Editing an antibody against a fibronectin type-III domain of usherin

The starting design is an antibody Fv that uses loops from both its heavy chain (HC) and light chain (LC) to sit across strands and loops of a fibronectin type-III domain of human usherin.

Target sequence: PPQDFPAPWAQATSAHSVLLNWTKPESPNGIISHYRVVYQERPDDPTFNSPTVHAFTVKGTSHQAHLYGLEPFTTYRIGVVAANHAGEILSPWTLIQTLESSPS

Starting design: VH: QVQLVQSGAEVKKPGASVKVSCKASGYTFTAYNINWVRQATGQGLEWMGWMNPDSGDTGYAQKFQGRVTMTRNTSISTAYMELSSLRSEDTAVYYCAREELDIEHGEVIPGGVWGQGTTVTVSS VL: QSVLTQPPSVSAAPGQKVTISCSGSSSNIGRYGVYWYQQLPGTAPKLLIYSNNKRASGIPDRFSGSKSGTSATLGITGLQTGDEADYYCGTYPGSGSRDVVFGGGTKLTVL

Predicted complex (target, then binder):
Amino acid sequence: PPQDFPAPWAQATSAHSVLLNWTKPESPNGIISHYRVVYQERPDDPTFNSPTVHAFTVKGTSHQAHLYGLEPFTTYRIGVVAANHAGEILSPWTLIQTLESSPS
Amino acid sequence: QVQLVQSGAEVKKPGASVKVSCKASGYTFTAYNINWVRQATGQGLEWMGWMNPDSGDTGYAQKFQGRVTMTRNTSISTAYMELSSLRSEDTAVYYCAREELDIEHGEVIPGGVWGQGTTVTVSS
Amino acid sequence: QSVLTQPPSVSAAPGQKVTISCSGSSSNIGRYGVYWYQQLPGTAPKLLIYSNNKRASGIPDRFSGSKSGTSATLGITGLQTGDEADYYCGTYPGSGSRDVVFGGGTKLTVL
């Protein structure tokens, strides 16, 4: 399976969106067939540690993805899974907080 | 190969503390929570708490609030559970268990890989 | 008293089928996946079934799981003497918490 996967990095692009970037594992050990972007909200809130995991798949040639539909002013942890035919590896997480939105 | 290797058996007197270690290998240590579960002789499994090795955040079962501390050292991929003010009823086998992520179904599995267990005996 | 109720014991002869039940509530089994663990004598628990009905890696297909409403069932066919163990169901208690609840356990005896 792939090894030595560096953490991705993120930039909040709105109150509801994040741009995520990553580099492939330092030891791909074959052809990366796909990545999965994995994220959870409020990982640092001791009263809210949801067991729900959100994910979507992108091509194995991708190094960037947008996350949409996020809650405003909310901290997410985001990781990336890299997969080849032999297995997969989950990166370390990166933390990002979405921007504030206008009061409604 | 994902593996959790725990520290050896402990014998303690009432009122003392014990710190059990759980060394992880074969995966990104900070990416998965560690649960601690204990089992007294002839009894069922009892969940003690979870620890997020990335942030250091924890959530403890009410029964252990105030007596348990779960920590980690990310540089050596090791989780710790320390239980203080030991009583005879704390005699048990203590397990660490790594969560697993079921990404396809969007759920967290609380115990995919388990350590071998650490026997703690509290006697006077 | 466990939040999840299992029978304390079940038994059957080699080659037979047995089922082990796990009863919970709408806030736990009714909402979250059910996990089954096998604990052979003197060993750590091992994940058998996750997300109600998915077998963990290396688990033979004679082990199966299902969920209906607020109850879950572990099924074991073709019983072998090596299946003699304690079996635990587990799930989340609800409300987005990672707190884990286990059933009280079921001792399977293969006669």

All structures and binding effects here are computed, and none is measured. Numbering runs sequentially along each chain, and antibody residues carry HC or LC.

HC Thr28, Ala31 and Tyr32 lie along target Leu90 to Trp93. The third HC loop lays HC Ile103 over target Arg36, Val38 and Ala55, while HC Gly106 and Val108 pair with the backbone of target Val53 and Pro51. The LC gathers around target Asn49 to Pro51.

What happens in the first round, with HC Asn52 to Asp and LC Ser97 to Asn?

The pair is expected to help, and both edits are kept. HC Asn52 only grazes target Arg77, whereas Asp forms a salt bridge with it. LC Asn97 adds a hydrogen bond to the backbone of target Thr47. HC Ser55 and Asp57 also engage target Arg42, though HC Leu101 leaves target Trp93. An acid plausibly suits this basic patch, but the edits cannot be credited separately here.

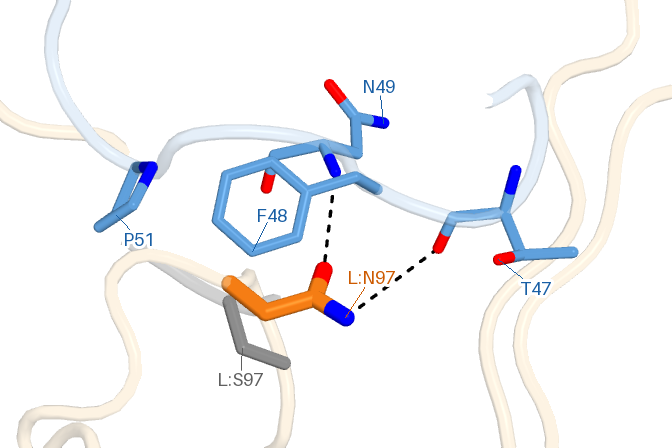
LC Ser97 to Asn beside target Thr47, Asn49 and Pro51, with the old side chain gray, the new one orange and the target blue. These views use one predicted model apiece and draw its polar contacts as dashes; a bond that most other predictions lack is treated as absent in the text.

How does LC Gly96 to Leu compare with the best design so far?

It is predicted to bind far worse and is dropped. The glycine lies close to target Phe48 through Pro51, and the variant has no reliable pose. Leucine may crowd this loop or disfavor a backbone shape that glycine allows.

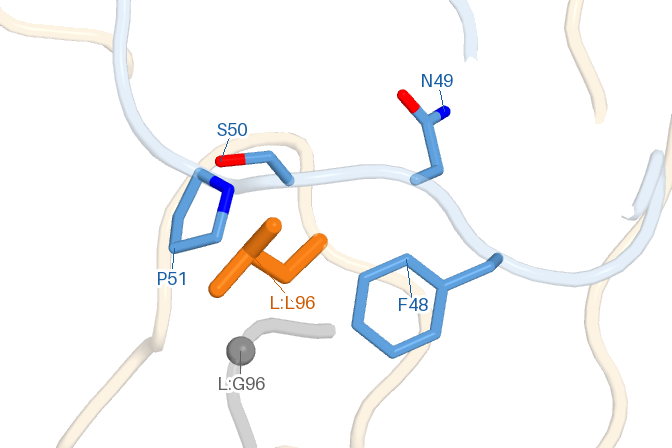
LC Gly96 to Leu beside target Phe48 through Pro51.

What comes of HC Ala31 to Asn with LC Asn97 to Ser?

The combination is predicted to be neutral and is not adopted. HC Asn31 adds hydrogen bonds to the backbone of target Leu90 and Ser91, but HC Thr28 lets go of target Leu90 and Pro92, and LC Ser97 lacks the bond to target Thr47. Gains and losses may cancel.

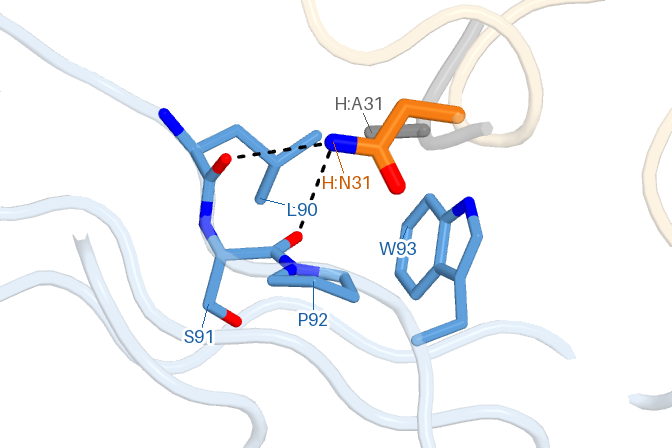
HC Ala31 to Asn beside target Leu90 through Trp93.

What if a round combines HC Asp54 to Phe, HC Ile103 to Leu and HC His105 to Asn?

The modelled interface improves, and all three carry forward. HC Asp54 rests against target Trp93, while Phe also reaches target Leu95. HC Ile103 by now covers target Arg36 and Ala55, and Leu extends that to Val38 and Val53. HC position 105 makes no lasting contact either way. Fuller coverage of hydrophobic surface is the likely gain, though no edit is isolated.

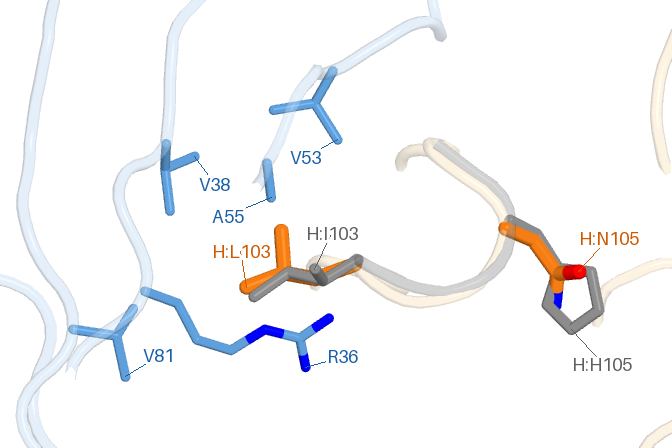
HC Ile103 to Leu and HC His105 to Asn near target Arg36, Val38, Val53 and Ala55.

How do HC Glu100 to Gly, HC Pro110 to Ala and LC Asn97 to Ser fare together?

They are expected to hurt badly and are discarded. None of these positions steadily touches the target in the best design so far, yet the variant cannot be placed with confidence. The contacts do not explain this.

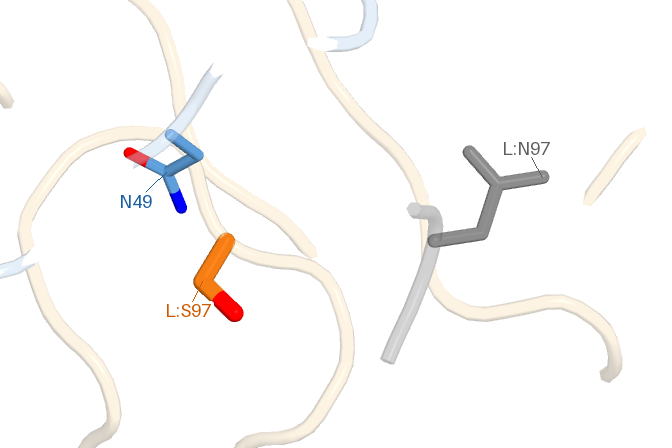
LC Asn97 to Ser near target Asn49.

What is the effect of HC Thr28 to Ala, HC Ala31 to Phe and HC Asp57 to Ile?

The modelled interface deteriorates sharply, so none is kept. HC Ala28 loses threonine's hydrogen bond to the backbone of target Leu90 and its packing against Ser91 and Pro92. HC Phe31 adds contact with target Ser91. HC Ile57 stays on target Pro46 and reaches Asp44, but removes an acid near target Arg42. Any of these could contribute.

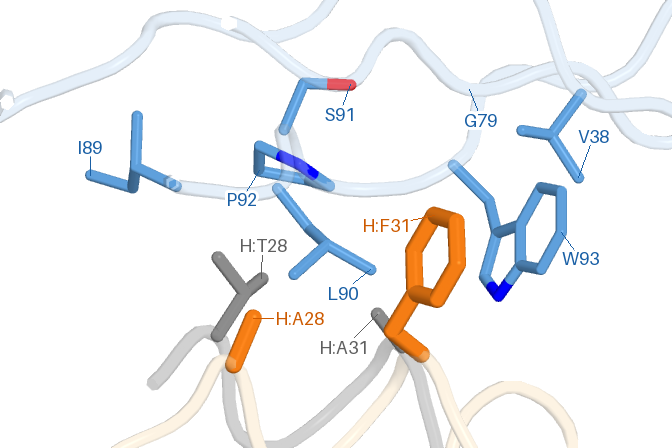
HC Ala31 to Phe and HC Thr28 to Ala along target Ile89 through Trp93.

Where do HC Tyr32 to Glu and LC Gly94 to Ala lead?

This pair is predicted to be strongly deleterious and is set aside. No dependable pose emerges. HC Tyr32 lies against target Leu90, where a carboxylate is probably a poor substitute for a ring. LC Gly94 has no stable contact but could matter to loop shape.

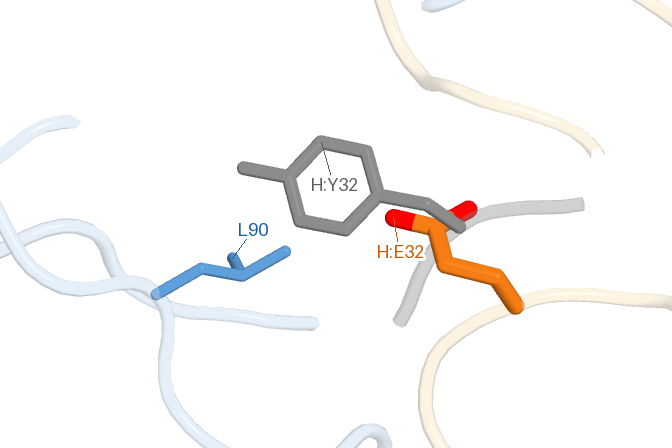
HC Tyr32 to Glu beside target Leu90.

What does LC Asn97 to Ser do alone?

Predicted binding is about the same, and Asn stays. LC Asn97 no longer holds target Thr47, and Ser merely brushes target Asn49 and Pro51. This hints that HC Asp52 is the more useful edit of the first round.

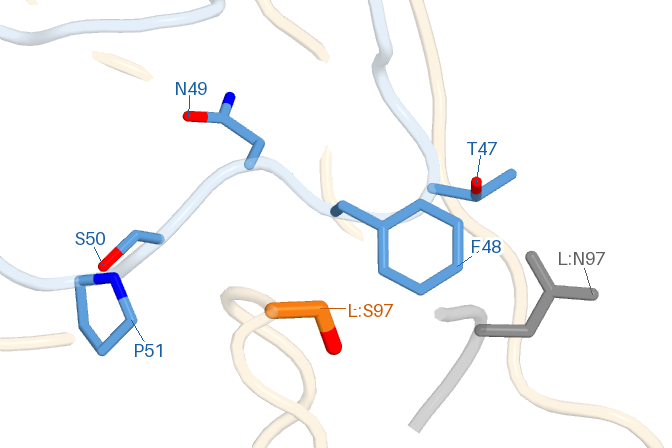
LC Asn97 to Ser beside target Thr47 through Pro51.

How about HC Thr28 to Asp, HC Tyr32 to Arg and LC Asp99 to Lys?

Much worse binding is predicted, and the edits are dropped. The pose becomes uncertain. Both HC edits put charges beside the hydrophobic target Leu90, a plausible cost, although the charge reversal at LC position 99, which has no steady contact, may also count.

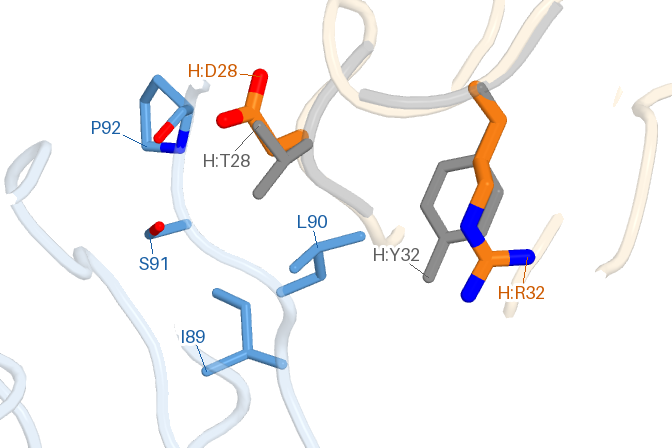
HC Thr28 to Asp and HC Tyr32 to Arg near target Ile89 through Pro92.

What follows from HC Thr28 to Leu with HC Thr30 to Val?

These edits are expected to hurt greatly and are not retained. HC Leu28 still meets target Pro92 but has no hydroxyl for the backbone of target Leu90. HC position 30 remains marginal, and the antibody shifts on the target. The lost bond is probably not the whole cause, since the HC Asn31 variant loses it at no net cost.

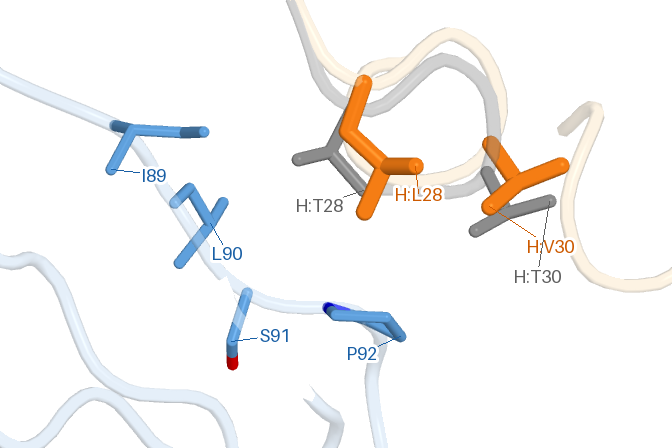
HC Thr28 to Leu and HC Thr30 to Val near target Ile89 through Pro92.

How does the design respond to HC Ala31 to Tyr?

The edit is predicted to be highly deleterious, so Ala remains. Tyrosine gains contact with target Ser91 and Pro92, but HC Thr28 loses its hold on target Leu90 and Pro92, and HC Tyr32 comes off target Leu90. New contacts elsewhere, including a salt bridge from HC Asp52 to target Arg42, do not compensate. A large ring seems to displace its neighbors, which fits the Phe variant and the tolerance of the smaller Asn.

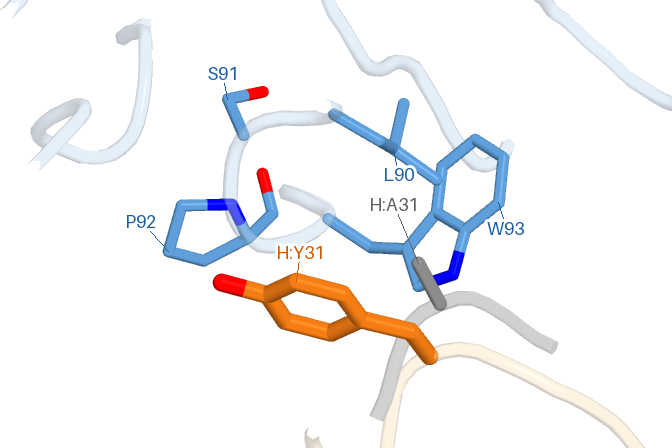
HC Ala31 to Tyr beside target Leu90 through Trp93.

What results from HC Trp50 to Met and HC Gly106 to Tyr?

The variant is predicted to bind far worse and is abandoned. It finds no convincing pose. Methionine removes the ring resting on target Asn49, and tyrosine may disturb the backbone pairing of HC Gly106 with target Val53. Either could be responsible.

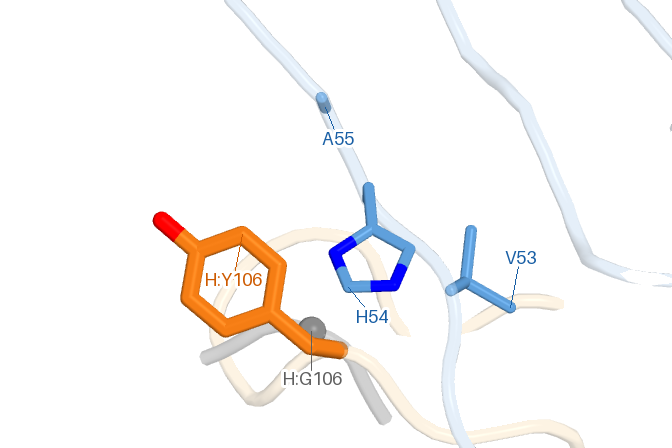
HC Gly106 to Tyr beside target Val53, His54 and Ala55.

And what of HC Glu100 to Gly by itself?

It is predicted to be beneficial and joins the best design so far. Neither residue steadily contacts the target, so contacts offer no explanation, though glycine might let the loop settle more easily. Since LC Asn97 to Ser is neutral alone, the loss in the fifth round points to HC Pro110 to Ala or to the combination.

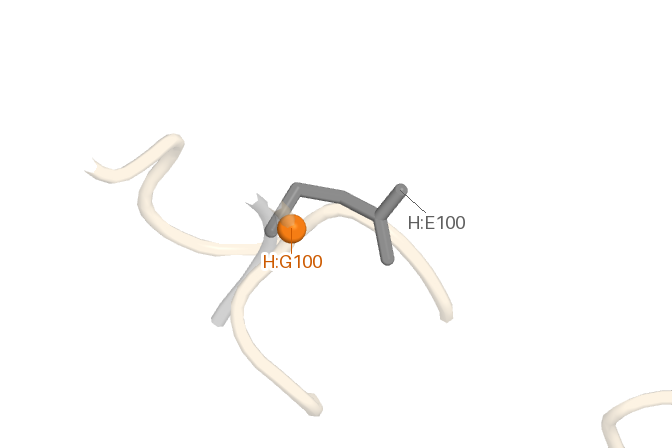
HC Glu100 to Gly, with no target residue near enough to draw.

What do HC Thr30 to Tyr and LC Arg98 to Ile bring?

They are expected to hurt severely, and neither is kept. No trustworthy pose remains. HC Thr30 only skims target Pro92 and Trp93, whereas LC Arg98 hydrogen bonds to target Asn49 and lies against Pro51. Losing that side chain may outweigh relief from the like charge of target Arg77, but the bulky tyrosine could also be at fault.

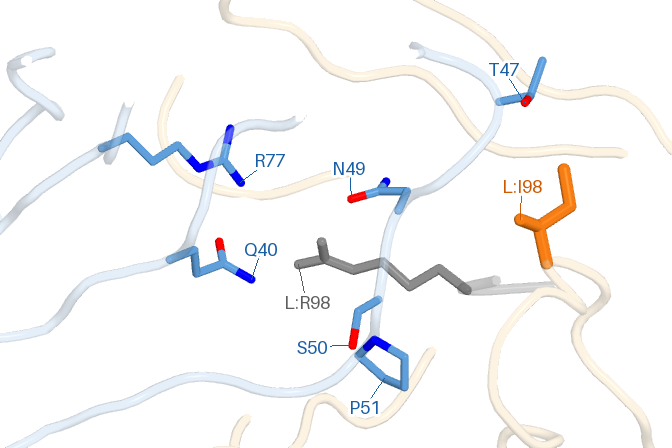
LC Arg98 to Ile among target Gln40, Asn49, Pro51 and Arg77.

How does a round with HC Ser55 to Pro, HC Leu103 to Glu and HC Glu107 to Leu turn out?

The modelled interface deteriorates drastically, and the edits are rejected. The complex cannot be placed reliably. Proline removes the hydroxyl that bonds to target Arg42, and glutamate puts a charge against target Val38, Val53 and Ala55, probably a poor fit despite nearby Arg36. HC Glu107 has only glancing contacts to lose. The effects cannot be separated.

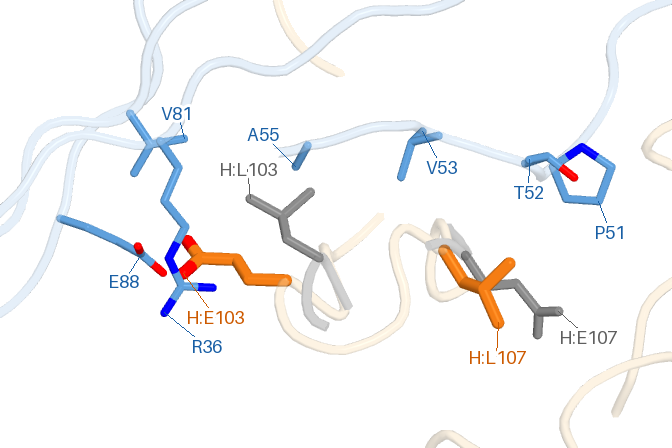
HC Leu103 to Glu and HC Glu107 to Leu near target Arg36, Pro51, Val53 and Ala55.

The best design overall carries HC Asp52, Phe54, Gly100, Leu103 and Asn105 with LC Asn97, and is predicted to bind far better than the start.

Final design: VH: QVQLVQSGAEVKKPGASVKVSCKASGYTFTAYNINWVRQATGQGLEWMGWMDPFSGDTGYAQKFQGRVTMTRNTSISTAYMELSSLRSEDTAVYYCAREGLDLENGEVIPGGVWGQGTTVTVSS VL: QSVLTQPPSVSAAPGQKVTISCSGSSSNIGRYGVYWYQQLPGTAPKLLIYSNNKRASGIPDRFSGSKSGTSATLGITGLQTGDEADYYCGTYPGSGNRDVVFGGGTKLTVL

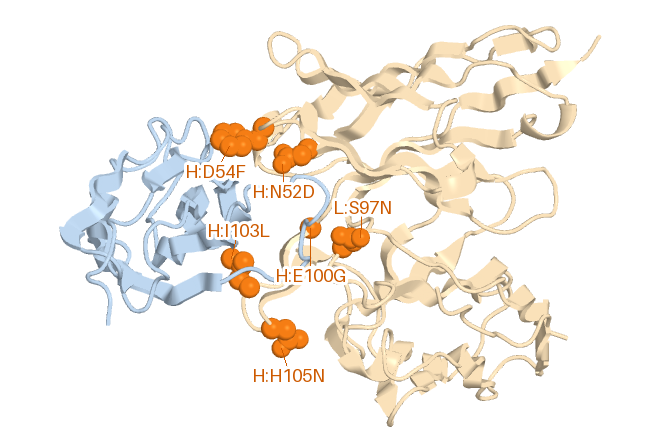
The whole final complex, with the target pale blue, the antibody pale orange and the changed side chains as orange spheres.

The predictions favor acids at HC positions 52 and 57 facing target Arg77 and Arg42, with HC Ser55 bonding to the latter. They favor hydrophobic cover from HC Phe54 on target Trp93 and Leu95, and from HC Leu103 on target Val38, Val53 and Ala55. Around target Leu90 they prefer HC Thr28, a small residue at HC position 31 and the ring of HC Tyr32. Target Asn49 to Val53 is held by backbone pairing with HC Gly106, HC Val108 and LC Arg98, supported by the aromatic HC Trp50, LC Tyr32 and LC Tyr92. Away from the contacts, glycine is preferred to glutamate at HC position 100.

The clearest thing to avoid is bulk at HC position 31 or LC position 96. Less certainly, because those edits come in groups, the predictions disfavor charges on the hydrophobic patches and replacement of HC Thr28, HC Gly106, HC Pro110 or LC Arg98.